# Mutations in an antibody Fv directed at an archaeal PilT protein

The target is an archaeal PilT protein with the sequence: MKFIDTVTLFAGFFVDEKHHVKAKEVVAAIAEGKVRDAVYSDYVLDELLTLARAKKGAAVSNEILEEIANSEIKMEKVEQRHLSLAMELFKSYEKLSFTDCTTVALMLDLGIKEIYSFDKGFDSVAKIVRLEEL

The starting Fv, numbered sequentially along each chain, is: VH: EVQLVESGGGLVQPGGSLRLSCAASGFTISLVIMHWVRQAPGKGLEWVAYIEAYRGITSYADSVKGRFTISADTSKNTAYLQMNSLRAEDTAVYYCAREPYLYYGLLKYWGQGTLVTVSS VL: DIQMTQSPSSLSASVGDRVTITCRASQSIYNKLAWYQQKPGKAPKLLIYSAKRLNSGVPSRFSGSRSGTDFTLTISSLQPEDFATYYCQQGSYNSVTFGQGTKVEIK

The two are predicted to dock like this:
Amino acid sequence: MKFIDTVTLFAGFFVDEKHHVKAKEVVAAIAEGKVRDAVYSDYVLDELLTLARAKKGAAVSNEILEEIANSEIKMEKVEQRHLSLAMELFKSYEKLSFTDCTTVALMLDLGIKEIYSFDKGFDSVAKIVRLEEL
Amino acid sequence: EVQLVESGGGLVQPGGSLRLSCAASGFTISLVIMHWVRQAPGKGLEWVAYIEAYRGITSYADSVKGRFTISADTSKNTAYLQMNSLRAEDTAVYYCAREPYLYYGLLKYWGQGTLVTVSS
Amino acid sequence: DIQMTQSPSSLSASVGDRVTITCRASQSIYNKLAWYQQKPGKAPKLLIYSAKRLNSGVPSRFSGSRSGTDFTLTISSLQPEDFATYYCQQGSYNSVTFGQGTKVEIK
């Protein structure tokens, strides 16, 4: 089971992103079910859709919502126990966003060791392996 | 709302040229892959070409290679199909179509088409 | 180049019938197979993508399946609005190919 962060999803959706080609290969394979057991979280969804609305507008962000909701990518919920750990991680990992910290907390809880991400901040987390491609 | 509106179809003589336009709204054309698909009267769908405008990547069906050129003008949010050396077998309704963001090679959104007739 | 062999080329059916249309790819395309419905004078409409996933707004009587390189579109109970021509389409990286179509006519 592997996690997918916001930046990877966003780059997979939009051709003008620096990492688009690598991200699209990952995201499309997962969305189509070729790569099984890949997840994101409700906090990642919030961040993704908020960013898409800000950068691309309502019509595009509504389309993104429909596409991800109808995909094979499974959404995990951030619970109170994850938030509690994320608040502590946020103080310790200055290069990680709060959403990134909820991602780390969720990965530790679910035993997920690998994340598709272009954010090198995850390299500072000893139990997590960052992947940039399939 | 995603909309695609083709224009520029009409009657043209063999050996002539025609440029089709696909005006897009509800999205930015440089952010997606655009396609042209044609359908001769009473026949099936035939893929013609695609463009990924941001990276300048194009591809063509063998039947049109060297004669047709797909392009995009991002300032006008419009894709084009330049058709040269037209033949009778190019007579068809020409559709533009757009991929979604998440999937490759899927034609989710279609225009209503424009008719090209190649005859004497 | 990937060839899509669609069958039958036409069929006659009555309202309420179960209709099955098949496509075979000449090589592995995994699940990158779409089904379209087209009515006369209209653009094609996406029904199914990724072999079995219904596009938004498509009735649940439509379903898709895959067995290796063989793909099936099923209409469980044919309705009057389902008389149309159906196309399969493979969409691999940098390649798009349609089947020749199946015309579903009223018996």
């Amino acid at each position: 089971m592997k996690f997918i962060d916001t930046v990877t999803l966003f780059a997979g959706f939009f051709v003008d992103e620096k990492h688009h080609v690598k991200a699209k290969e990952v995201v499309a394979a997962i969305a189509e079910g070729k790569v099984r057991d890949a997840v994101y979280s409700d906090y990642v969804l919030d961040e993704l859709l908020t960013l898409a609305r800000a950068k691309k507008g309502a019509a595009v962000s509504n389309e993104i919502l429909e596409e991800i909701a109808n995909s094979e990518i499974k959404m995990e919920k951030v619970e109170q126990r994850h938030l509690s750990l994320a608040m502590e991680l946020f103080k310790s990992y200055e290069k990680l966003s709060f959403t990134d910290c909820t991602t780390v907390a969720l990965m530790l809880d679910l035993g997920i060791k690998e994340i598709y991400s272009f954010d090198k901040g995850f390299d500072s987390v000893a139990k997590i392996v960052r992947l940039e491609e399939l | 709302e995603v909309q695609l509106v083709e224009s520029g179809g009409g009657l043209v003589q063999p050996g002539g040229s025609l440029r089709l336009s696909c005006a897009a709204s509800g999205f930015t054309i440089s952010l997606v892959i655009m396609h042209w698909v044609r359908q001769a009267p009473g026949k099936g769908l035939e893929w013609v070409a695609y463009i990924e405008a941001y990276r300048g990547i194009t591809s063509y069906a063998d039947s049109v290679k060297g004669r047709f050129t797909i392009s995009a003008d991002t300032s006008k949010n419009t894709a084009y199909l330049q058709m040269n050396s037209l033949r009778a077998e190019d007579t068809a309704v020409y559709y533009c179509a757009r991929e979604p963001y998440l999937y490759y090679g899927l034609l989710k959104y279609w225009g209503q088409g424009t008719l090209v007739t190649v005859s004497s | 180049d990937i060839q899509m062999t669609q069958s039958p080329s036409s069929l006659s059916a009555s309202v309420g019938d179960r209709v099955t249309i098949t496509c075979r790819a000449s090589q592995s395309i995994y699940n990158k197979l779409a089904w379209y419905q087209q009515k006369p004078g209209k653009a094609p409409k996406l029904l199914i993508y990724s072999a079995k996933r219904l596009n938004s707004g498509v009735p649940s009587r439509f379903s898709g399946s895959r067995s290796g390189t063989d793909f099936t579109l099923t209409i469980s109970s044919l309705q009057p609005e389902d008389f149309a021509t159906y196309y399969c389409q493979q969409g691999s990286y940098n390649s798009v190919t349609f089947g020749q179509g199946t015309k579903v006519e009223i018996k």

All structures and binding outcomes described here are computational predictions, not measurements.

## 1. Heavy-chain positions 32 and 55

The starting Fv is the first template, the best design so far. This design changes heavy-chain valine 32 to isoleucine and arginine 55 to aspartate. Val32 grazes target Val15, whose backbone forms a hydrogen bond with Arg55.

Following these mutations, the Fv is predicted to bind far more weakly, and neither is kept. No reliable pose emerges. Aspartate may be repelled by target Asp16 and Glu17, although the larger isoleucine could also be responsible.

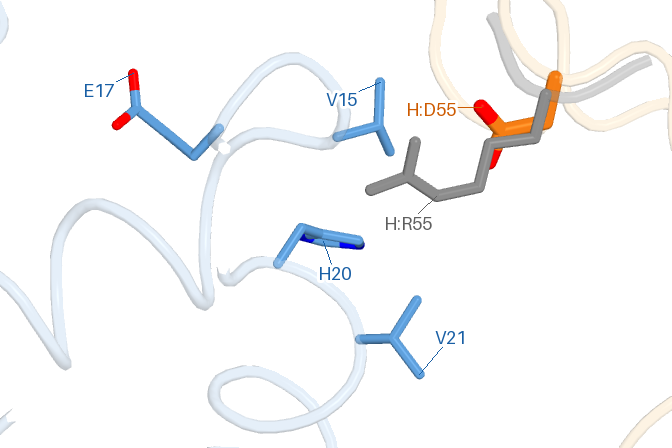
Heavy-chain arginine 55 (gray) to aspartate (orange), overlaid on the template pose, with target Val15, Glu17, His20 and Val21 (blue). These views use one predicted model apiece and draw its polar contacts as dashes; the text follows the consensus of the predictions, so the two can differ.

## 2. Heavy-chain position 101 and light-chain position 49

The mutations are heavy-chain tyrosine 101 to valine and light-chain tyrosine 49 to aspartate. Tyr101, in CDR-H3, lies against target Phe13, Phe14, Val60, Glu63, Ile64 and Glu67. Framework Tyr49 only brushes target Asn70.

Carrying both, the Fv is expected to bind far worse than the template and is dropped. Its placement is uncertain. Valine is probably too small for this largely hydrophobic site, but the aspartate's effect cannot be separated.

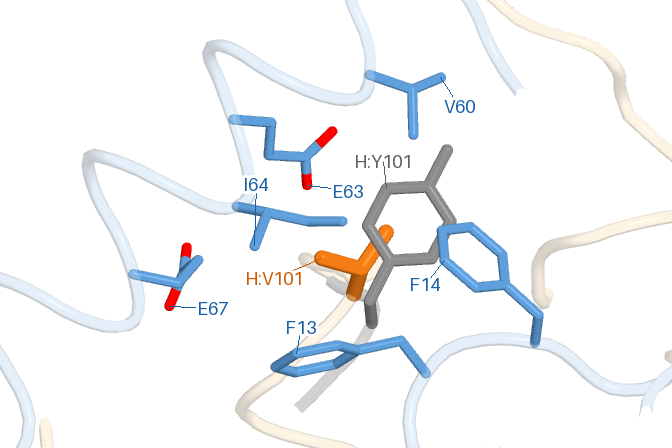
Heavy-chain tyrosine 101 to valine, with target Phe13, Phe14, Val60, Glu63, Ile64 and Glu67.

## 3. Heavy-chain position 104

This design changes heavy-chain tyrosine 104 to tryptophan in CDR-H3, where the tyrosine rests on target Lys24.

Once tryptophan is introduced, the modelled Fv becomes neither a tighter nor a weaker binder, so the template stands. Trp104 also rests on Lys24, suggesting that either ring supplies this contact.

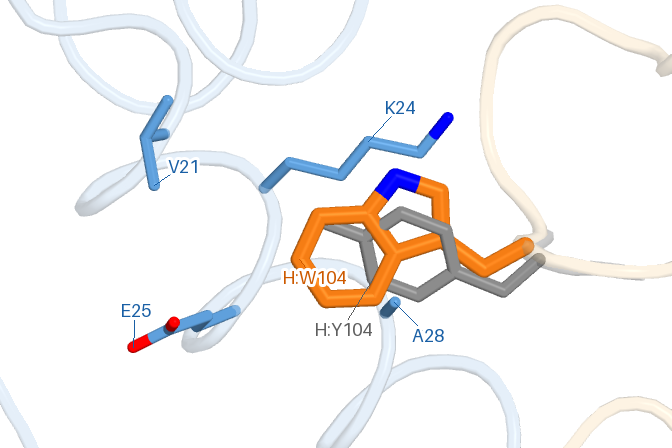
Heavy-chain tyrosine 104 to tryptophan, with target Val21, Lys24, Glu25 and Ala28.

## 4. Heavy-chain positions 30 and 101

Heavy-chain serine 30 to aspartate is paired with tyrosine 101 to leucine. Ser30, in CDR-H1, just reaches target Val15, while Tyr101 occupies the site around target Phe13 and Phe14.

The predicted complex holds together far less tightly than the template's, and the pair is discarded. No dependable contacts can be assigned. Leucine may be a poor substitute for a flat ring, or Asp30 may bring unfavorable charge toward target Asp16.

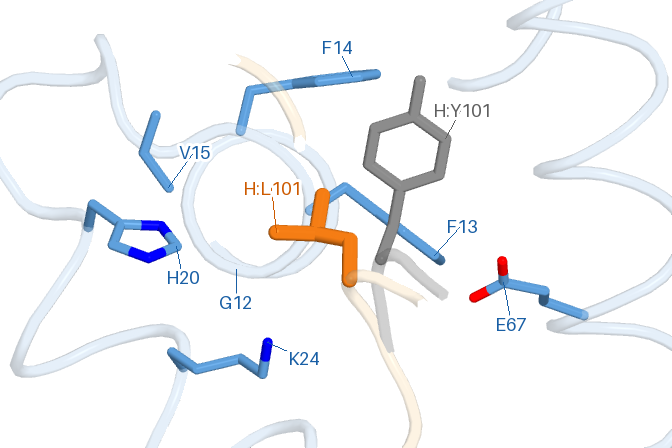
Heavy-chain tyrosine 101 to leucine, overlaid on the template pose, with target Phe13, Phe14, Lys24 and Glu67.

## 5. Heavy-chain positions 101 and 102

This design changes heavy-chain tyrosine 101 to tryptophan and leucine 102 to glutamate. Both original residues contact target Phe13 and hydrogen-bond to Glu67 through their backbones. Leu102 also meets target Val27 and Ala31.

If both are introduced, binding is predicted to weaken greatly, so neither is retained. The pose is unresolved. Glutamate would place a charge on a nonpolar patch beside Glu67, and tryptophan may be too bulky; either could explain the loss.

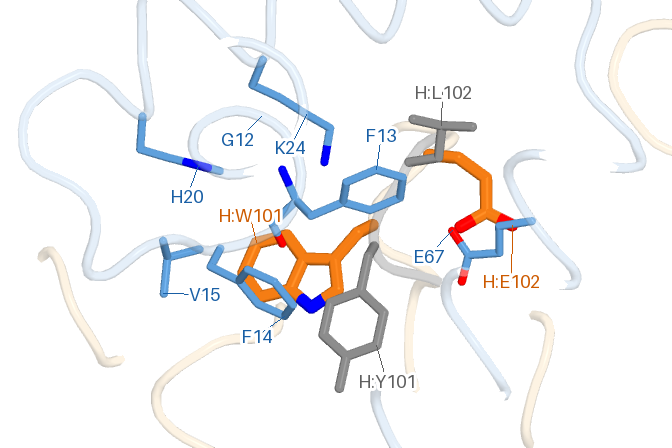
Heavy-chain tyrosine 101 to tryptophan and leucine 102 to glutamate, overlaid on the template pose, with target Phe13, Phe14, Lys24 and Glu67.

## 6. Heavy-chain position 31 and light-chain position 56

The mutations are heavy-chain leucine 31 to valine and light-chain serine 56 to arginine. Leu31 contacts target Val15, Asp16 and Lys56, and Ser56 hydrogen-bonds to target Glu66.

The variant's computed binding falls far below the template's, and it is set aside. It has no well-defined pose. Valine may lack reach, or arginine, despite complementing Glu66 in charge, may not fit where serine does.

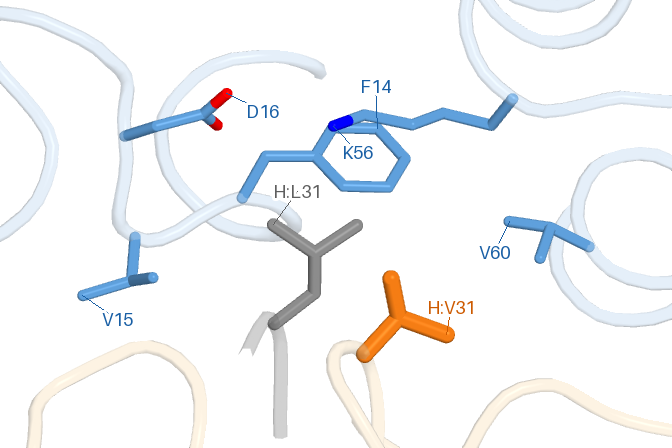
Heavy-chain leucine 31 to valine, with target Phe14, Val15, Asp16 and Lys56.

## 7. Heavy-chain positions 55 and 104

Heavy-chain arginine 55 to serine accompanies tyrosine 104 to tryptophan. Arg55 hydrogen-bonds to the target Val15 backbone, and Tyr104 contacts target Lys24.

Following these mutations, the Fv is predicted to bind about as strongly as before, and the template is unchanged. Ser55 makes no stable contact, Trp104 stays on Lys24, and heavy-chain Leu31 leaves Val15. The Arg55 hydrogen bond thus appears dispensable, making its loss an unlikely explanation for design 1.

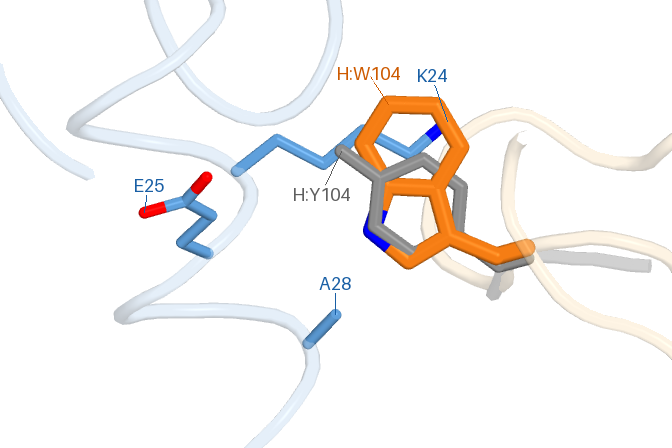
Heavy-chain tyrosine 104 to tryptophan, with target Lys24, Glu25 and Ala28.

## 8. Heavy-chain positions 98 and 100

This design changes heavy-chain arginine 98 to serine and proline 100 to arginine in CDR-H3. Arg98 forms a salt bridge with target Glu63, while Pro100 skims Glu63 and Glu67.

Carrying both, the Fv is expected to bind far worse than the template and is rejected. It cannot be placed reliably. The new arginine apparently does not replace the lost bridge, and removing proline may also loosen the loop.

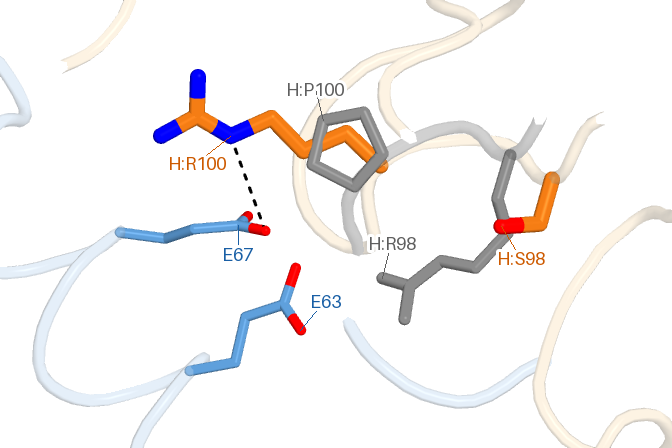
Heavy-chain arginine 98 to serine and proline 100 to arginine, with target Glu63 and Glu67.

## 9. Heavy-chain positions 52 and 103

The mutations are heavy-chain glutamate 52 to aspartate and tyrosine 103 to phenylalanine. Glu52 lies against target Val15, and Tyr103 against target Ala31 and Glu32.

Once both are introduced, the Fv becomes a far weaker predicted binder, and neither is kept. No trustworthy pose results. The original contacts do not explain so large a loss from removing a methylene and a hydroxyl.

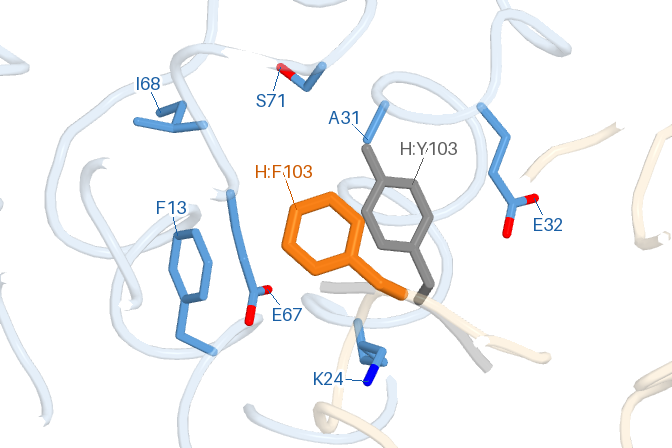
Heavy-chain tyrosine 103 to phenylalanine, overlaid on the template pose, with target Phe13, Lys24, Ala31 and Glu32.

## 10. Heavy-chain position 98

A single mutation, heavy-chain arginine 98 to asparagine, replaces the salt-bridge partner of target Glu63.

The modelled complex is far less tightly bound than the template's, so Arg98 stays. Although the new geometry is uncertain, this design isolates the position. Together with design 8, it suggests that a long, positive side chain is needed to reach Glu63.

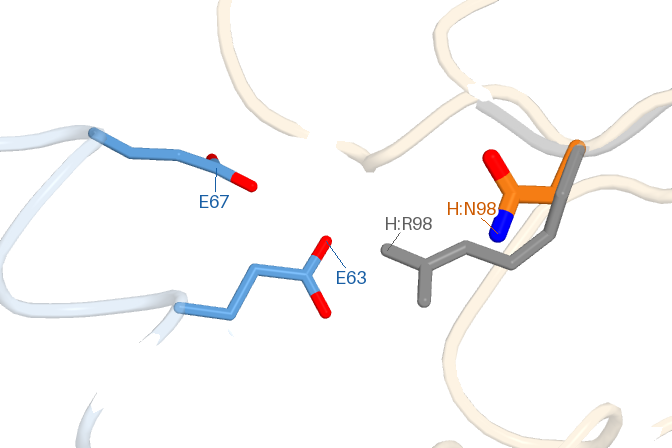
Heavy-chain arginine 98 to asparagine, overlaid on the template pose, with target Glu63 and Glu67.

## 11. Heavy-chain position 54

This design changes heavy-chain tyrosine 54 to serine in CDR-H2, where the ring covers target Val15 and Asp16.

If serine is introduced, binding is expected to stay about the same, and the template stands. Ser54 still touches Val15, while heavy-chain Leu31 exchanges target Val15 and Asp16 for Phe14. The ring seems inessential, perhaps because its surroundings can repack.

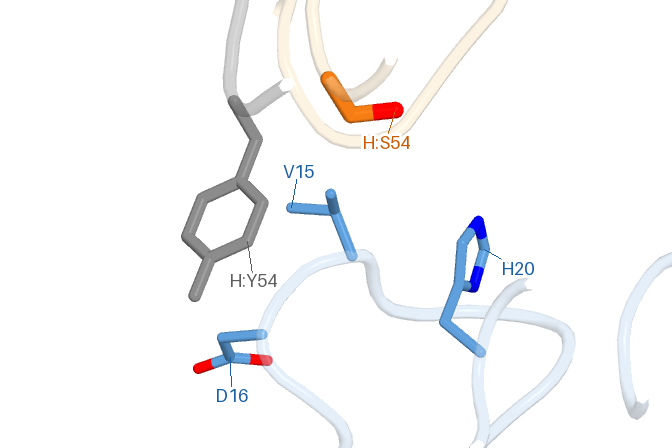
Heavy-chain tyrosine 54 to serine, with target Val15, Asp16 and His20.

## 12. Light-chain position 53

The mutation is light-chain arginine 53 to isoleucine in CDR-L2. Arg53 hydrogen-bonds to the backbones of target Asn70 and Ser71, lies along Ser71 and Glu72, and forms a salt bridge with Glu72.

The variant's predicted binding outperforms the template's, and it becomes the new template. Ile53 only grazes Asn70 and Glu72. Elsewhere, heavy-chain Arg55 gains contact with target His20, and heavy-chain Leu31 loses target Lys56. These contacts do not readily explain the gain, though arginine's polar bonds may not have repaid the cost of desolvating it.

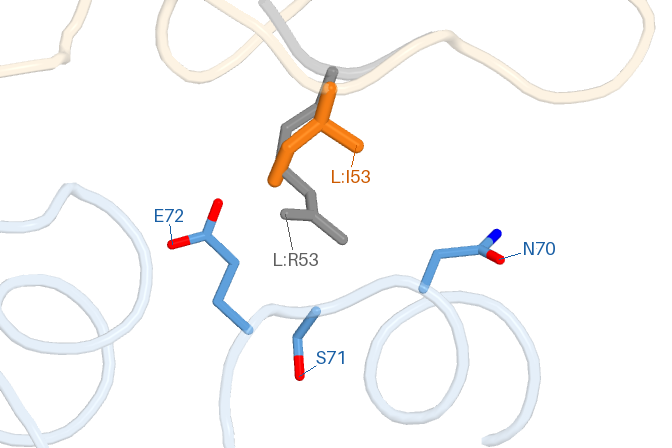
Light-chain arginine 53 to isoleucine, with target Asn70, Ser71 and Glu72.

## 13. Heavy-chain position 104

This design changes heavy-chain tyrosine 104 to arginine. In the current template, Tyr104 contacts target Lys24 and Ala28.

Following this mutation, the Fv is predicted to bind far more weakly, and the design is dropped. Arg104 touches target Ala31 and forms a salt bridge with Glu32, but the pose shifts. Heavy-chain Leu31 and Tyr54 lose target Asp16, and heavy-chain Arg55 trades its Val15 hydrogen bond for a bridge to target Glu25. Heavy-chain Glu52 approaches target Glu32, so repulsion and lost packing may outweigh the new bridges.

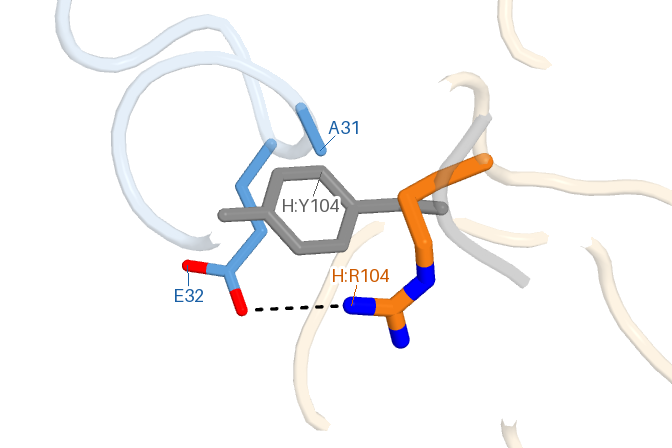
Heavy-chain tyrosine 104 to arginine, with the template overlaid on the new pose beside target Ala31 and Glu32.

## 14. Heavy-chain position 104 and light-chain position 32

Heavy-chain tyrosine 104 to arginine is paired with light-chain lysine 32 to asparagine. Tyr104 contacts target Lys24 and Ala28, and Lys32, in CDR-L1, rests against target Glu32.

Carrying both, the Fv is predicted to bind far better than the template and replaces it. Arg104 forms salt bridges with target Glu25 and Glu32 and lies over Ala28, while Asn32 hydrogen-bonds to Glu32. Heavy-chain Arg55 and Leu102 gain hydrogen bonds to target Glu17 and Lys24, respectively. Only Asn32 distinguishes this from design 13, suggesting that removing a competing positive charge lets arginine settle between the glutamates. Asn32 alone is untested.

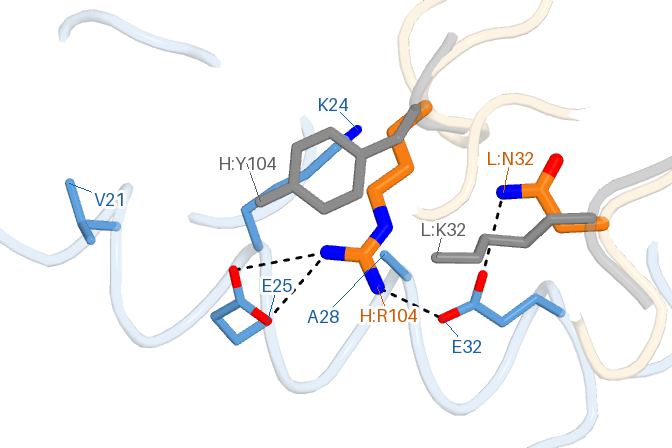
Heavy-chain tyrosine 104 to arginine and light-chain lysine 32 to asparagine, with target Lys24, Glu25, Ala28 and Glu32.

## 15. Heavy-chain positions 54 and 100

The mutations are heavy-chain tyrosine 54 to histidine and proline 100 to serine. Tyr54 covers target Val15 and Asp16, and Pro100 brushes target Glu67.

Once both are introduced, the modelled Fv is neither a tighter nor a weaker binder, and the template is retained. His54 preserves tyrosine's contacts, and Ser100 skims target Lys24 and Glu67. Heavy-chain Leu31 gains contacts with target Val15 and Lys56, while target Glu63 exchanges a hydrogen bond from heavy-chain Tyr109 for a salt bridge with heavy-chain Lys108. These adjustments may roughly cancel.

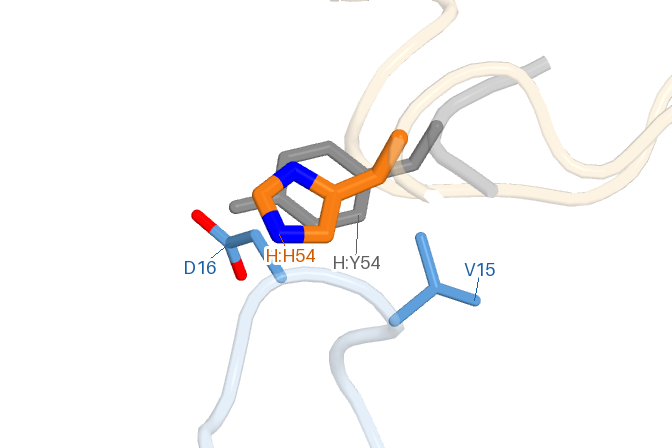
Heavy-chain tyrosine 54 to histidine, with target Val15 and Asp16.

## The selected Fv and the target's preferences

Design 14 is best overall, with predicted binding far stronger than the starting Fv's. It carries heavy-chain Arg104 and light-chain Asn32 and Ile53: VH: EVQLVESGGGLVQPGGSLRLSCAASGFTISLVIMHWVRQAPGKGLEWVAYIEAYRGITSYADSVKGRFTISADTSKNTAYLQMNSLRAEDTAVYYCAREPYLYRGLLKYWGQGTLVTVSS VL: DIQMTQSPSSLSASVGDRVTITCRASQSIYNNLAWYQQKPGKAPKLLIYSAKILNSGVPSRFSGSRSGTDFTLTISSLQPEDFATYYCQQGSYNSVTFGQGTKVEIK

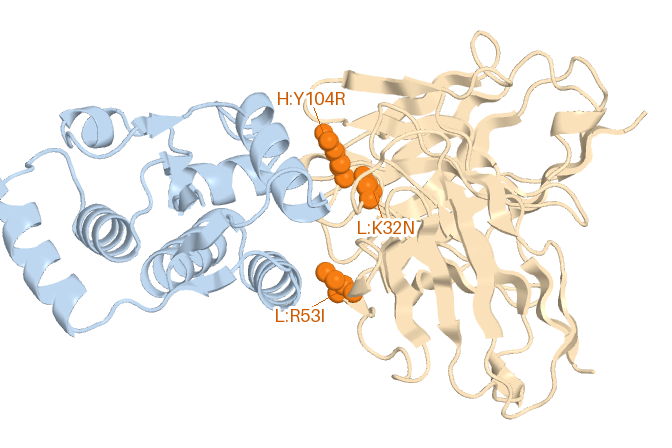
The final complex, with the target pale blue, the Fv pale orange and the mutated side chains as orange spheres.

The predictions favor an interface centered on CDR-H3. Heavy-chain Tyr101 and Leu102 supply aromatic and aliphatic packing around target Phe13, while heavy-chain Arg98, Arg104 and Lys108 offer long, positive side chains to the surrounding glutamates. Arg104 is favored with neutral asparagine, rather than lysine, at light-chain position 32. Isoleucine is preferred to arginine at light-chain position 53, and heavy-chain positions 54 and 55 tolerate smaller polar residues.

The predictions most directly disfavor shortening and neutralizing heavy-chain Arg98, or introducing Arg104 while light-chain Lys32 remains. They also caution against replacing heavy-chain Tyr101, trimming Glu52 and Tyr103 together, or adding acidic residues near this carboxylate-rich surface, although that evidence comes only from paired mutations.